Student: A methionine sits on a helix in the middle of this site, with acidic and basic residues nearby. What protein is it, and what faces it?

Tutor: The target is a carrier domain-containing protein from Streptomyces, possibly just one domain of it, and the binder is an antibody Fv. All structures and binding effects here are computational predictions, with no experimental measurements behind them.

Student: Here are the sequences, each chain numbered sequentially, with HC for heavy and LC for light.

Target: MGTTAISEIWQEVLGVPVEDDDDFFALGGQSLAAMEVVAAVRRRLGITVRVRVLLEHPVLADFAGQLARSGERSPDRA

Starting antibody: VH: QVQLVQSGAEVRKPGASVKVSCKASGDTFEDNLMSWVRQAPGQGLEWMGGIISALGETNYAQAFQGRVTITANESTSTAYMELSSLRSEDTAIYYCAREGGPGSGFAYWGAGTLVTVSS VL: DIQMTQSPSTLSASIGDRVTITCRASEGIRHYLAWYQQKPGKAPKLLIYKASNLGSGAPSRFSGSGSGTDFTLTISSLQPDDFATYYCQQLKKYPLTFGGGTKLEIK

Computed backbone of the complex, before any changes:
Amino acid sequence: MGTTAISEIWQEVLGVPVEDDDDFFALGGQSLAAMEVVAAVRRRLGITVRVRVLLEHPVLADFAGQLARSGERSPDRA
Amino acid sequence: QVQLVQSGAEVRKPGASVKVSCKASGDTFEDNLMSWVRQAPGQGLEWMGGIISALGETNYAQAFQGRVTITANESTSTAYMELSSLRSEDTAIYYCAREGGPGSGFAYWGAGTLVTVSS
Amino acid sequence: DIQMTQSPSTLSASIGDRVTITCRASEGIRHYLAWYQQKPGKAPKLLIYKASNLGSGAPSRFSGSGSGTDFTLTISSLQPDDFATYYCQQLKKYPLTFGGGTKLEIK
């Protein structure tokens, strides 16, 4: 998965331009914004991801990598 | 949908503490902000603080800093608000509340817990 | 902290009137603004979220507008069920502050 769709989500939530090597929290992100990103990822990309993943991987390219792995392993698998 | 069930009314003397519980139905309790809002008789709504338990994050309004402690038990999907050093001015209804979606306002409210502080 | 200034504090109106309530934030909050209706003895009910979206179960005569610092709740034609107290709240950043409320009374 490329970073374009995720970059658009971050830009919409944070209200600032976003590059692949940007850190979510360095751009002014915080937990409220992080929850909004996760909800938008679910709504627009069909990927369920825990908000903790964004905290653990706050650089856009790294976060996008985590989403690609989550899409390969469905979160609904029991 | 989400339902929030609060513990019952409490009566306390000045100087005591009170702990109110709020049990949520739902499978992602820990990933959501649970807030506490109080309303004194005839007064407006006052956000006290909230917890996102998955992040170990609590935030408190300045007026309650040092007197309020908000905690959560993820295994029971229950949030708690403890207010210490009670004064008569703390007589109020205490609500737990939760967003319907991030940034989307509090769509879910408990019925409220009356806390009465009287000597 | 972001201060939310709500006006008027009390409003008298008749059934059928168009009613406008305003809320001003002390700094920009983009669209992170909610409106609530509260009746005596009840928890608040979400009416409007993200400034202009109608909440579940809110009648279509309610609408919200504004962004940035200035926001408006409008009731297009006042009904008997609408006599209540209304609150705005910002959800941009902690603490998630409320406005002081507007009590809407029958004239």
């Amino acid at each position: 998965m490329g970073t374009t769709a995720i970059s658009e989500i971050w830009q919409e939530v944070l209200g600032v331009p976003v590059e692949d090597d940007d850190d979510f929290f360095a751009l002014g992100g915080q937990s409220l914004a992080a929850m909004e990103v996760v909800a938008a990822v679910r709504r627009r990309l069909g990927i369920t991801v825990r908000v903790r993943v964004l905290l653990e991987h706050p650089v856009l390219a790294d976060f996008a990598g985590q989403l690609a792995r989550s899409g390969e392993r469905s979160p609904d698998r029991a | 949908q989400v339902q929030l069930v609060q513990s019952g009314a409490e009566v306390r003397k000045p100087g005591a503490s009170v702990k109110v519980s709020c049990k949520a139905s739902g499978d992602t309790f820990e990933d959501n902000l649970m807030s506490w809002v109080r309303q004194a008789p005839g007064q407006g709504l006052e956000w006290m603080g909230g917890i996102i338990s998955a992040l170990g994050e609590t935030n408190y309004a300045q007026a309650f800093q040092g007197r309020v402690t908000i905690t959560a038990n993820e295994s029971t999907s229950t949030a708690y608000m403890e207010l210490s050093s009670l004064r008569s001015e703390d007589t109020a209804i205490y609500y737990c509340a939760r967003e319907g979606g991030p940034g989307s306002g509090f769509a879910y409210w408990g019925a409220g817990t009356l806390v009465t502080v009287s000597s | 902290d972001i201060q939310m200034t709500q006006s008027p504090s009390t409003l008298s109106a008749s059934i059928g009137d168009r009613v406008t309530i305003t809320c001003r934030a002390s700094e920009g909050i983009r669209h992170y603004l909610a409106w609530y209706q509260q009746k005596p003895g009840k928890a608040p009910k979400l009416l409007i979220y993200k400034a202009s979206n109608l909440g579940s179960g809110a009648p279509s005569r309610f609408s919200g507008s504004g962004s940035g610092t200035d926001f408006t709740l409008t009731i297009s034609s006042l009904q008997p069920d609408d006599f209540a107290t209304y609150y705005c709240q910002q959800l941009k950043k902690y603490p998630l502050t409320f406005g002081g409320g507007t009590k809407l009374e029958i004239k």

How do they meet?

Tutor: That methionine, target M35, lies against HC I52 and HC P102. HC E30 and D31 form salt bridges with target R50, while LC Y32 and K50 engage target E36. This design is the first baseline, and a variant replaces it only by improving on it.

Student: The first trial is HC N32Y + HC L55D + LC Y94F. What happens?

Tutor: It is predicted to destabilize the complex greatly, leaving no reliable pose. In the baseline, HC N32 grazes target M35, HC L55 rests against target V51 and L55, and LC Y94 hydrogen-bonds to target S31. Placing aspartate against nonpolar side chains could be costly, but the three changes cannot be separated.

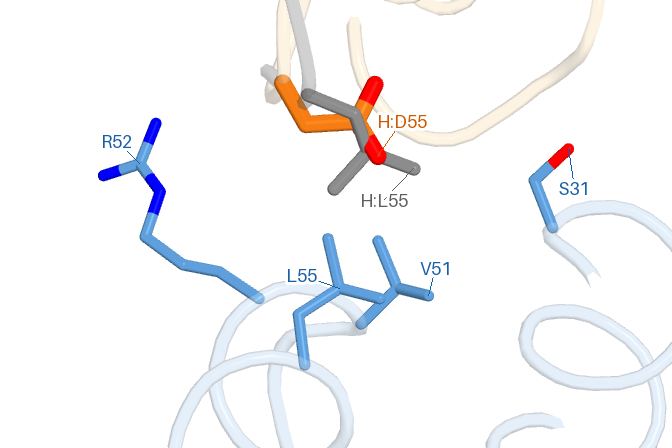
HC L55D, overlaid on the earlier pose near target S31, V51, R52 and L55, with the old side chain gray, the new one orange and the target's residues blue. The close-ups each come from a single predicted structure, whose polar contacts are dashed; the text follows the consensus of the predictions, so the two can differ.

Student: What about LC Y32P, in CDR-L1?

Tutor: The modelled interaction gets much weaker. Tyrosine lies against target E36 and hydrogen-bonds to it, whereas proline hardly reaches it. The LC K50 salt bridge to E36 and the LC R30 bond to the target V13 backbone also vanish, suggesting that the ring helps organize its neighbors.

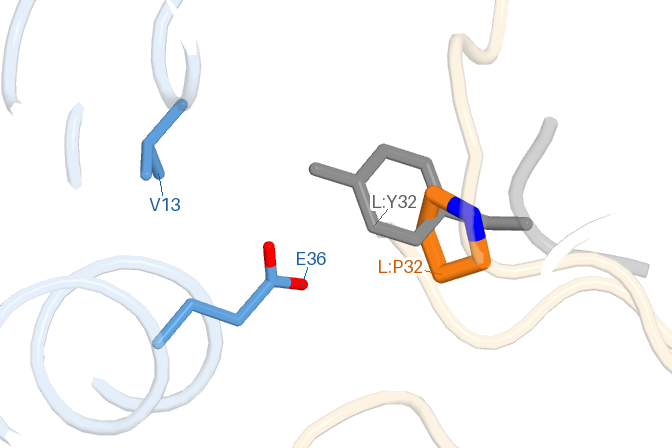
LC Y32P with target V13 and E36.

Student: And LC R30K?

Tutor: It is expected to reduce affinity. Arginine hydrogen-bonds to the backbone of target E12 and V13, while lysine only brushes E12. HC L55 gains a contact with target S31, which does not compensate. Since the charge is preserved, arginine's reach and multiple hydrogen-bond donors probably matter.

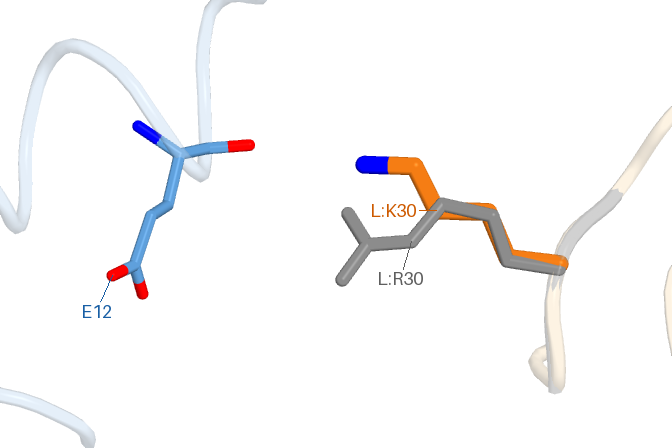
LC R30K near target E12, with the old binder overlaid on the new pose.

Student: How does HC D31Q + HC N32I + LC Y32H fare?

Tutor: It is far inferior by the score. The changes replace a salt-bridge partner of target R50, a marginal neighbor of target M35 and a hydrogen-bond partner of target E36. No dependable pose emerges, so the new contacts are unknown.

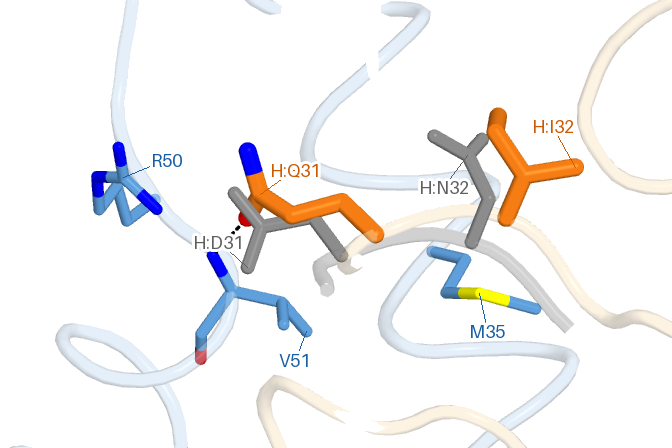
HC D31Q + HC N32I with target M35, R50 and V51.

Student: What does HC D31Q do alone?

Tutor: It is computed to be highly unfavorable, again without a trustworthy pose. This CDR-H1 aspartate lies against target R50 and pairs with its positive charge. Glutamine is polar but neutral and longer, so the likely problem is the loss of a short, well-placed acid.

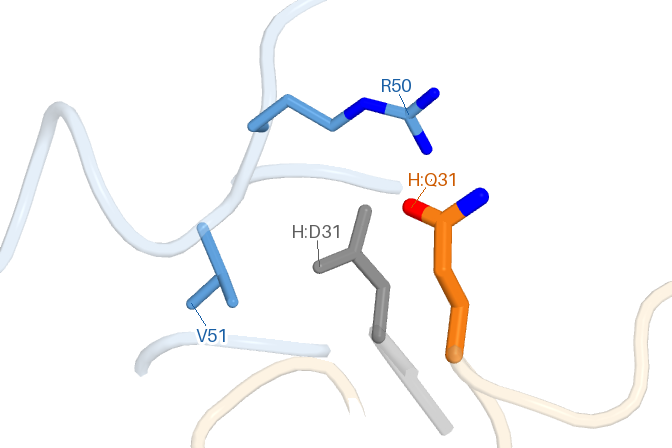
HC D31Q with target R50 and V51.

Student: What comes of HC E30D + HC I52F + LC Y94F?

Tutor: A large drop in affinity is expected, and the binder's placement becomes uncertain. The changes shorten the other acid at target R50, enlarge the side chain against target M35 and remove the hydroxyl that bonds to target S31. This trial cannot apportion the blame.

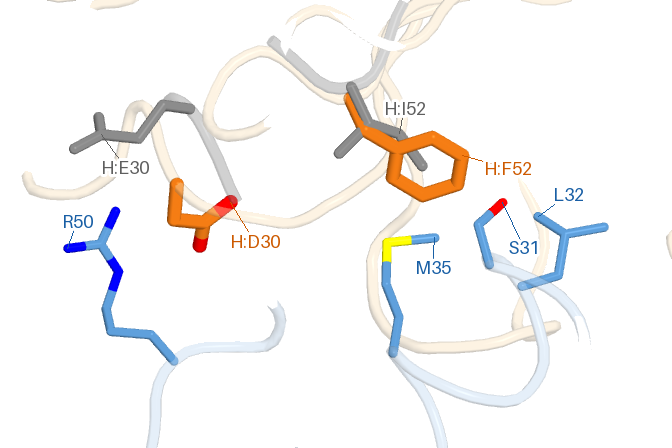
HC I52F + HC E30D, overlaid on the earlier pose near target S31, L32, M35 and R50.

Student: And LC R30N + LC H31S + LC K92N?

Tutor: The modelled interaction gets weaker. LC N30 only skims target V13, losing arginine's backbone bonds, and LC Y32 loses its bond to target E36. LC position 31 has no steady contact before or after, and LC position 92 stays marginal. The result fits the lysine trial, though it does not isolate the arginine.

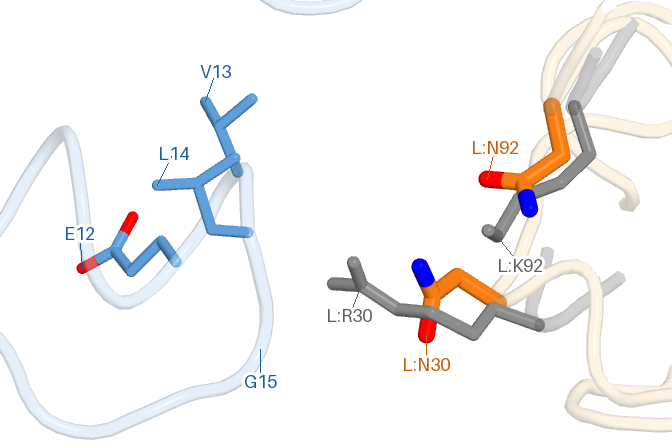
LC R30N + LC K92N with target E12, V13, L14 and G15.

Student: What is the prediction for HC D31A?

Tutor: It is predicted to destabilize the complex severely, with no convincing pose. Alanine cannot form the salt bridge to target R50. Since both a small nonpolar residue and a longer polar one fare badly, the missing negative charge is the simplest explanation.

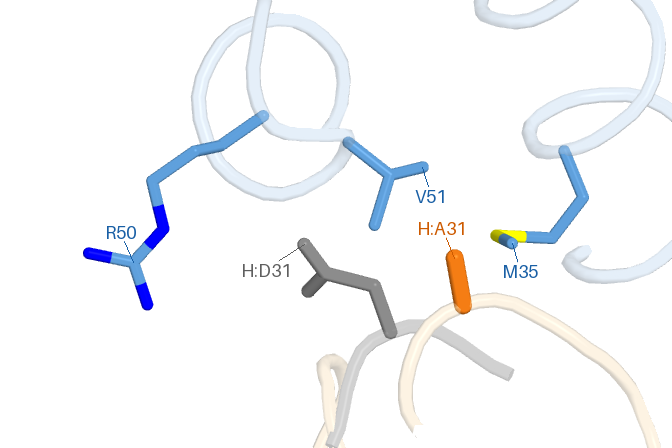
HC D31A with target M35, R50 and V51.

Student: How about HC L55F + HC P102N + LC Y32V?

Tutor: The score is essentially unchanged, so the baseline stays. HC F55 keeps leucine's contacts and adds target F25, S31 and A34. HC N102 trades proline's contacts with target M35, E36 and A39 for a hydrogen bond to target R42, while LC V32 scarcely meets E36. LC R30 loses its bond to target E12 and replaces LC K50 as the salt-bridge partner of E36, and LC Y49 and N53 bond to target R43. Gains seem to offset losses in a rearranged interface.

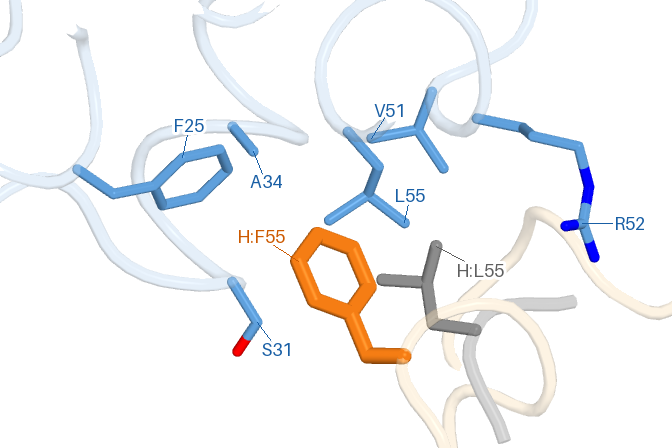
HC L55F with target F25, S31, A34, V51, R52 and L55.

Student: What follows from HC L33Y + LC Y32Q + LC Y94D?

Tutor: The combination is computed to be very unfavorable and yields no reliable pose. HC L33 lightly contacts target L32 and M35, so tyrosine might crowd them. The light chain also loses two rings, one against target E36 and one against target L32. Any of these could contribute.

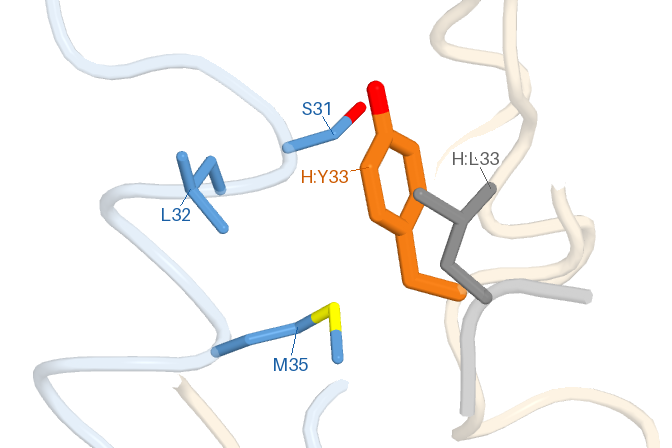
HC L33Y with target S31, L32 and M35.

Student: What about LC Y32F, which removes just a hydroxyl?

Tutor: It is expected to reduce affinity sharply. The ring still lies against target E36, but its hydrogen bond is gone, as is the LC K50 salt bridge. LC R30 pairs with E36 instead and HC L55 gains target S31, without making up the loss. The hydroxyl appears important in this arrangement, although the valine combination shows that a rearranged interface can manage without it.

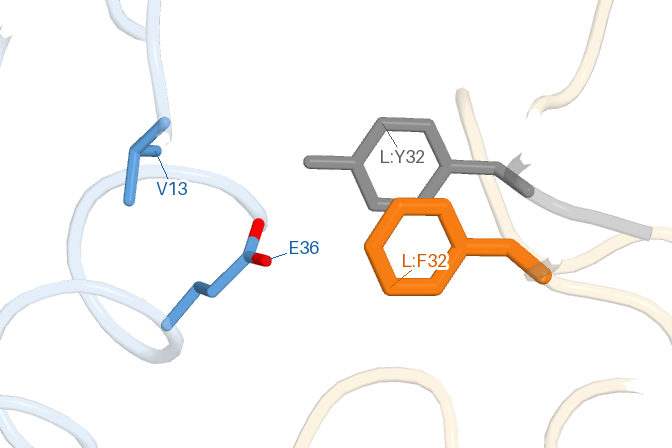
LC Y32F with target V13 and E36.

Student: And HC D31Y + LC H31R + LC Y32F?

Tutor: By the score it is greatly inferior, and its pose is unresolved. It removes both an acid facing target R50 and the hydroxyl facing target E36, consistent with the single changes at those positions. LC H31 has no steady contact to begin with, and the effect of arginine there is unknown.

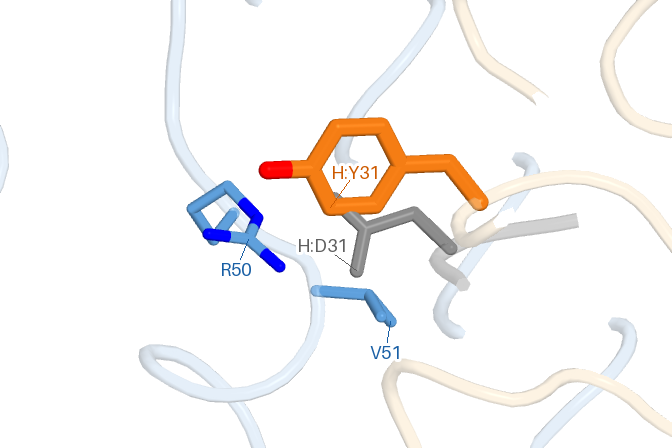
HC D31Y, overlaid on the earlier pose near target R50 and V51.

Student: What does LC L91S do, in CDR-L3?

Tutor: The modelled interaction gets weaker. Both leucine and serine make only glancing contact with target L32, so the contacts do not explain it. Leucine may support the antibody's own loops.

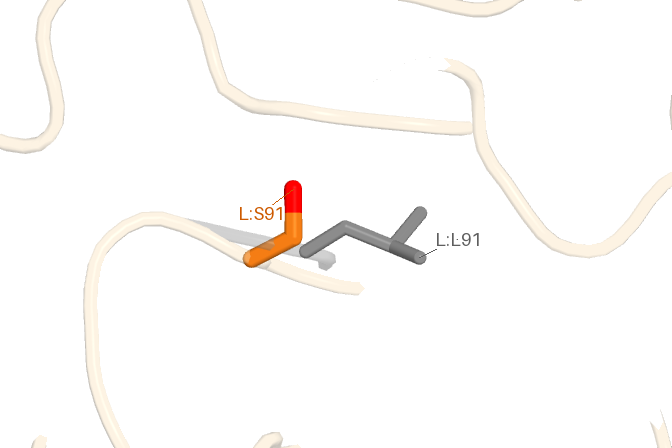
LC L91S, with no target residue close enough to be drawn.

Student: How does HC L55I + LC K93S + LC Y94F turn out?

Tutor: It is expected to enhance affinity and becomes the baseline. HC I55 keeps the contact with target L55 and trades target V51 for R52. LC position 93 stays peripheral to target L32. LC F94 still lies against that leucine but loses the hydrogen bond to target S31, so that bond seems dispensable here. A better nonpolar fit is plausible, though no single change earns the credit.

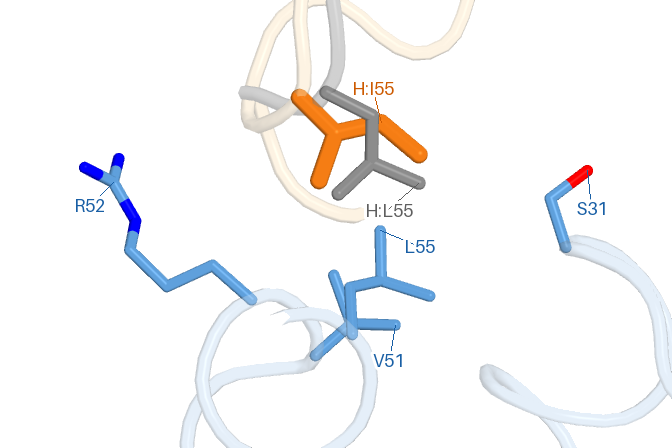
HC L55I with target S31, V51, R52 and L55.

Student: From that baseline, what does HC I52F do?

Tutor: It is predicted to destabilize the complex heavily, and no credible pose remains. Isoleucine in CDR-H2 fits against target M35. Phenylalanine is also nonpolar, so its bulk or flat shape is the probable obstacle. It may also account for the earlier combination containing it.

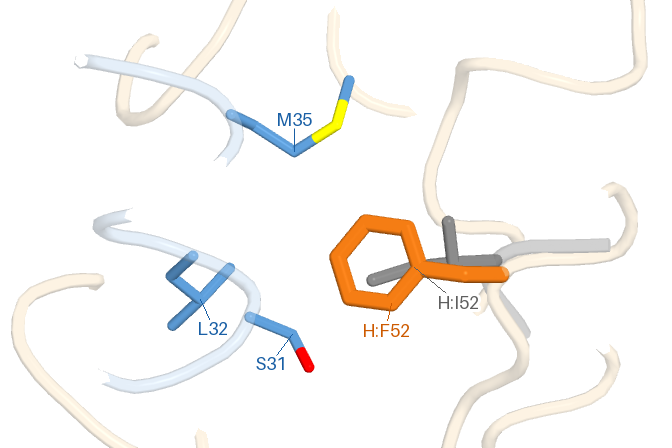
HC I52F with target S31, L32 and M35.

Student: And HC E99L, in CDR-H3?

Tutor: This is computed to be favorable and is carried into the baseline. Both side chains only graze target M35. Elsewhere, LC Y32 gains a hydrogen bond to the target V13 backbone, and HC D31 loses close packing with target R50 while keeping the salt bridge. Removing an acid beside a nonpolar methionine may lower the cost of shedding water, but the direct contacts do not establish that.

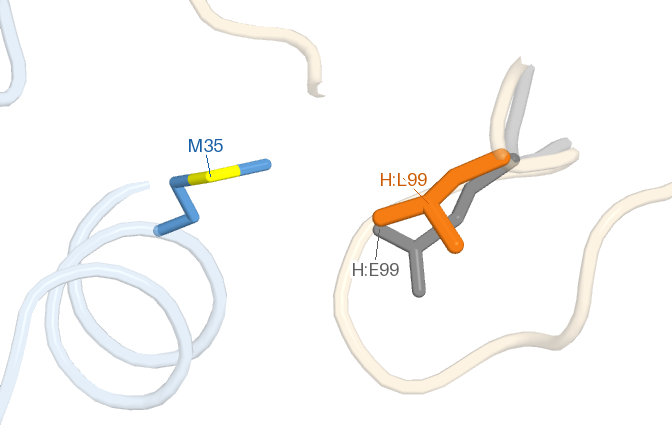
HC E99L with target M35.

Student: What about HC G56D + HC T58V + HC S104R?

Tutor: Predicted affinity stays about level, so these changes are not kept. HC D56 forms a salt bridge with target R52, which glycine only brushes, and the other two positions make no steady contact before or after. HC L33 gains target L32 and HC I55 gains target V51. However, the HC E30 salt bridge to target R50 goes, along with the contacts of HC D31 with V51 and HC I52 with target M35. The exchanges appear to cancel.

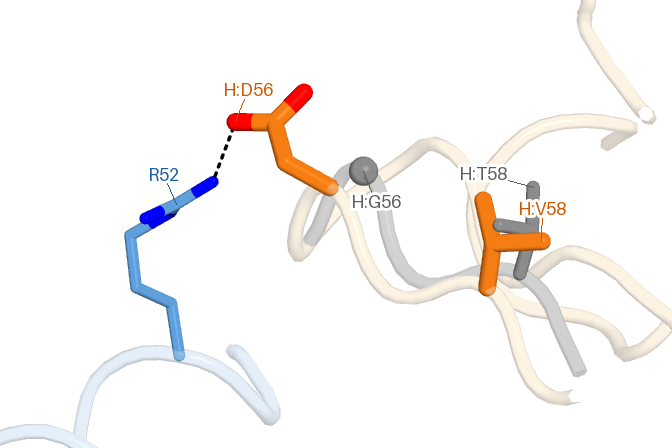
HC G56D + HC T58V with target R52.

Student: Which design is best overall?

Tutor: The one carrying HC L55I + HC E99L + LC K93S + LC Y94F. It is far superior to the start by the score, and its interface is predicted with confidence.

Final antibody: VH: QVQLVQSGAEVRKPGASVKVSCKASGDTFEDNLMSWVRQAPGQGLEWMGGIISAIGETNYAQAFQGRVTITANESTSTAYMELSSLRSEDTAIYYCARLGGPGSGFAYWGAGTLVTVSS VL: DIQMTQSPSTLSASIGDRVTITCRASEGIRHYLAWYQQKPGKAPKLLIYKASNLGSGAPSRFSGSGSGTDFTLTISSLQPDDFATYYCQQLKSFPLTFGGGTKLEIK

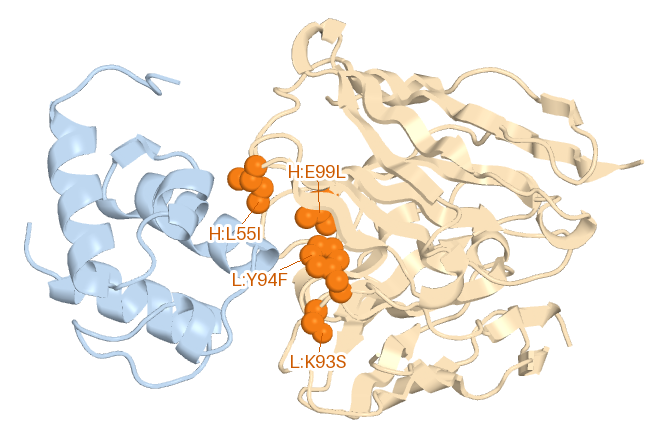
The whole final complex, with the target pale blue, the binder pale orange and side chains that differ from the start as orange spheres.

Student: So what does this target want from a binder?

Tutor: The predictions favor acids facing target R50, most clearly aspartate at HC 31, alongside HC E30. They favor arginine at LC 30 for the backbone of target E12 and V13, and tyrosine at LC 32, with LC K50, for target E36.

Around target M35, they favor isoleucine at HC 52 and leucine over glutamate at HC 99, with HC P102 retained. Nonpolar HC I55 against target R52 and L55, and LC F94 against target L32, are supported as a group with LC S93.

They disfavor neutral replacements for HC D31, phenylalanine at HC 52, lysine at LC 30, serine at LC 91, and removing the LC Y32 hydroxyl without compensating contacts.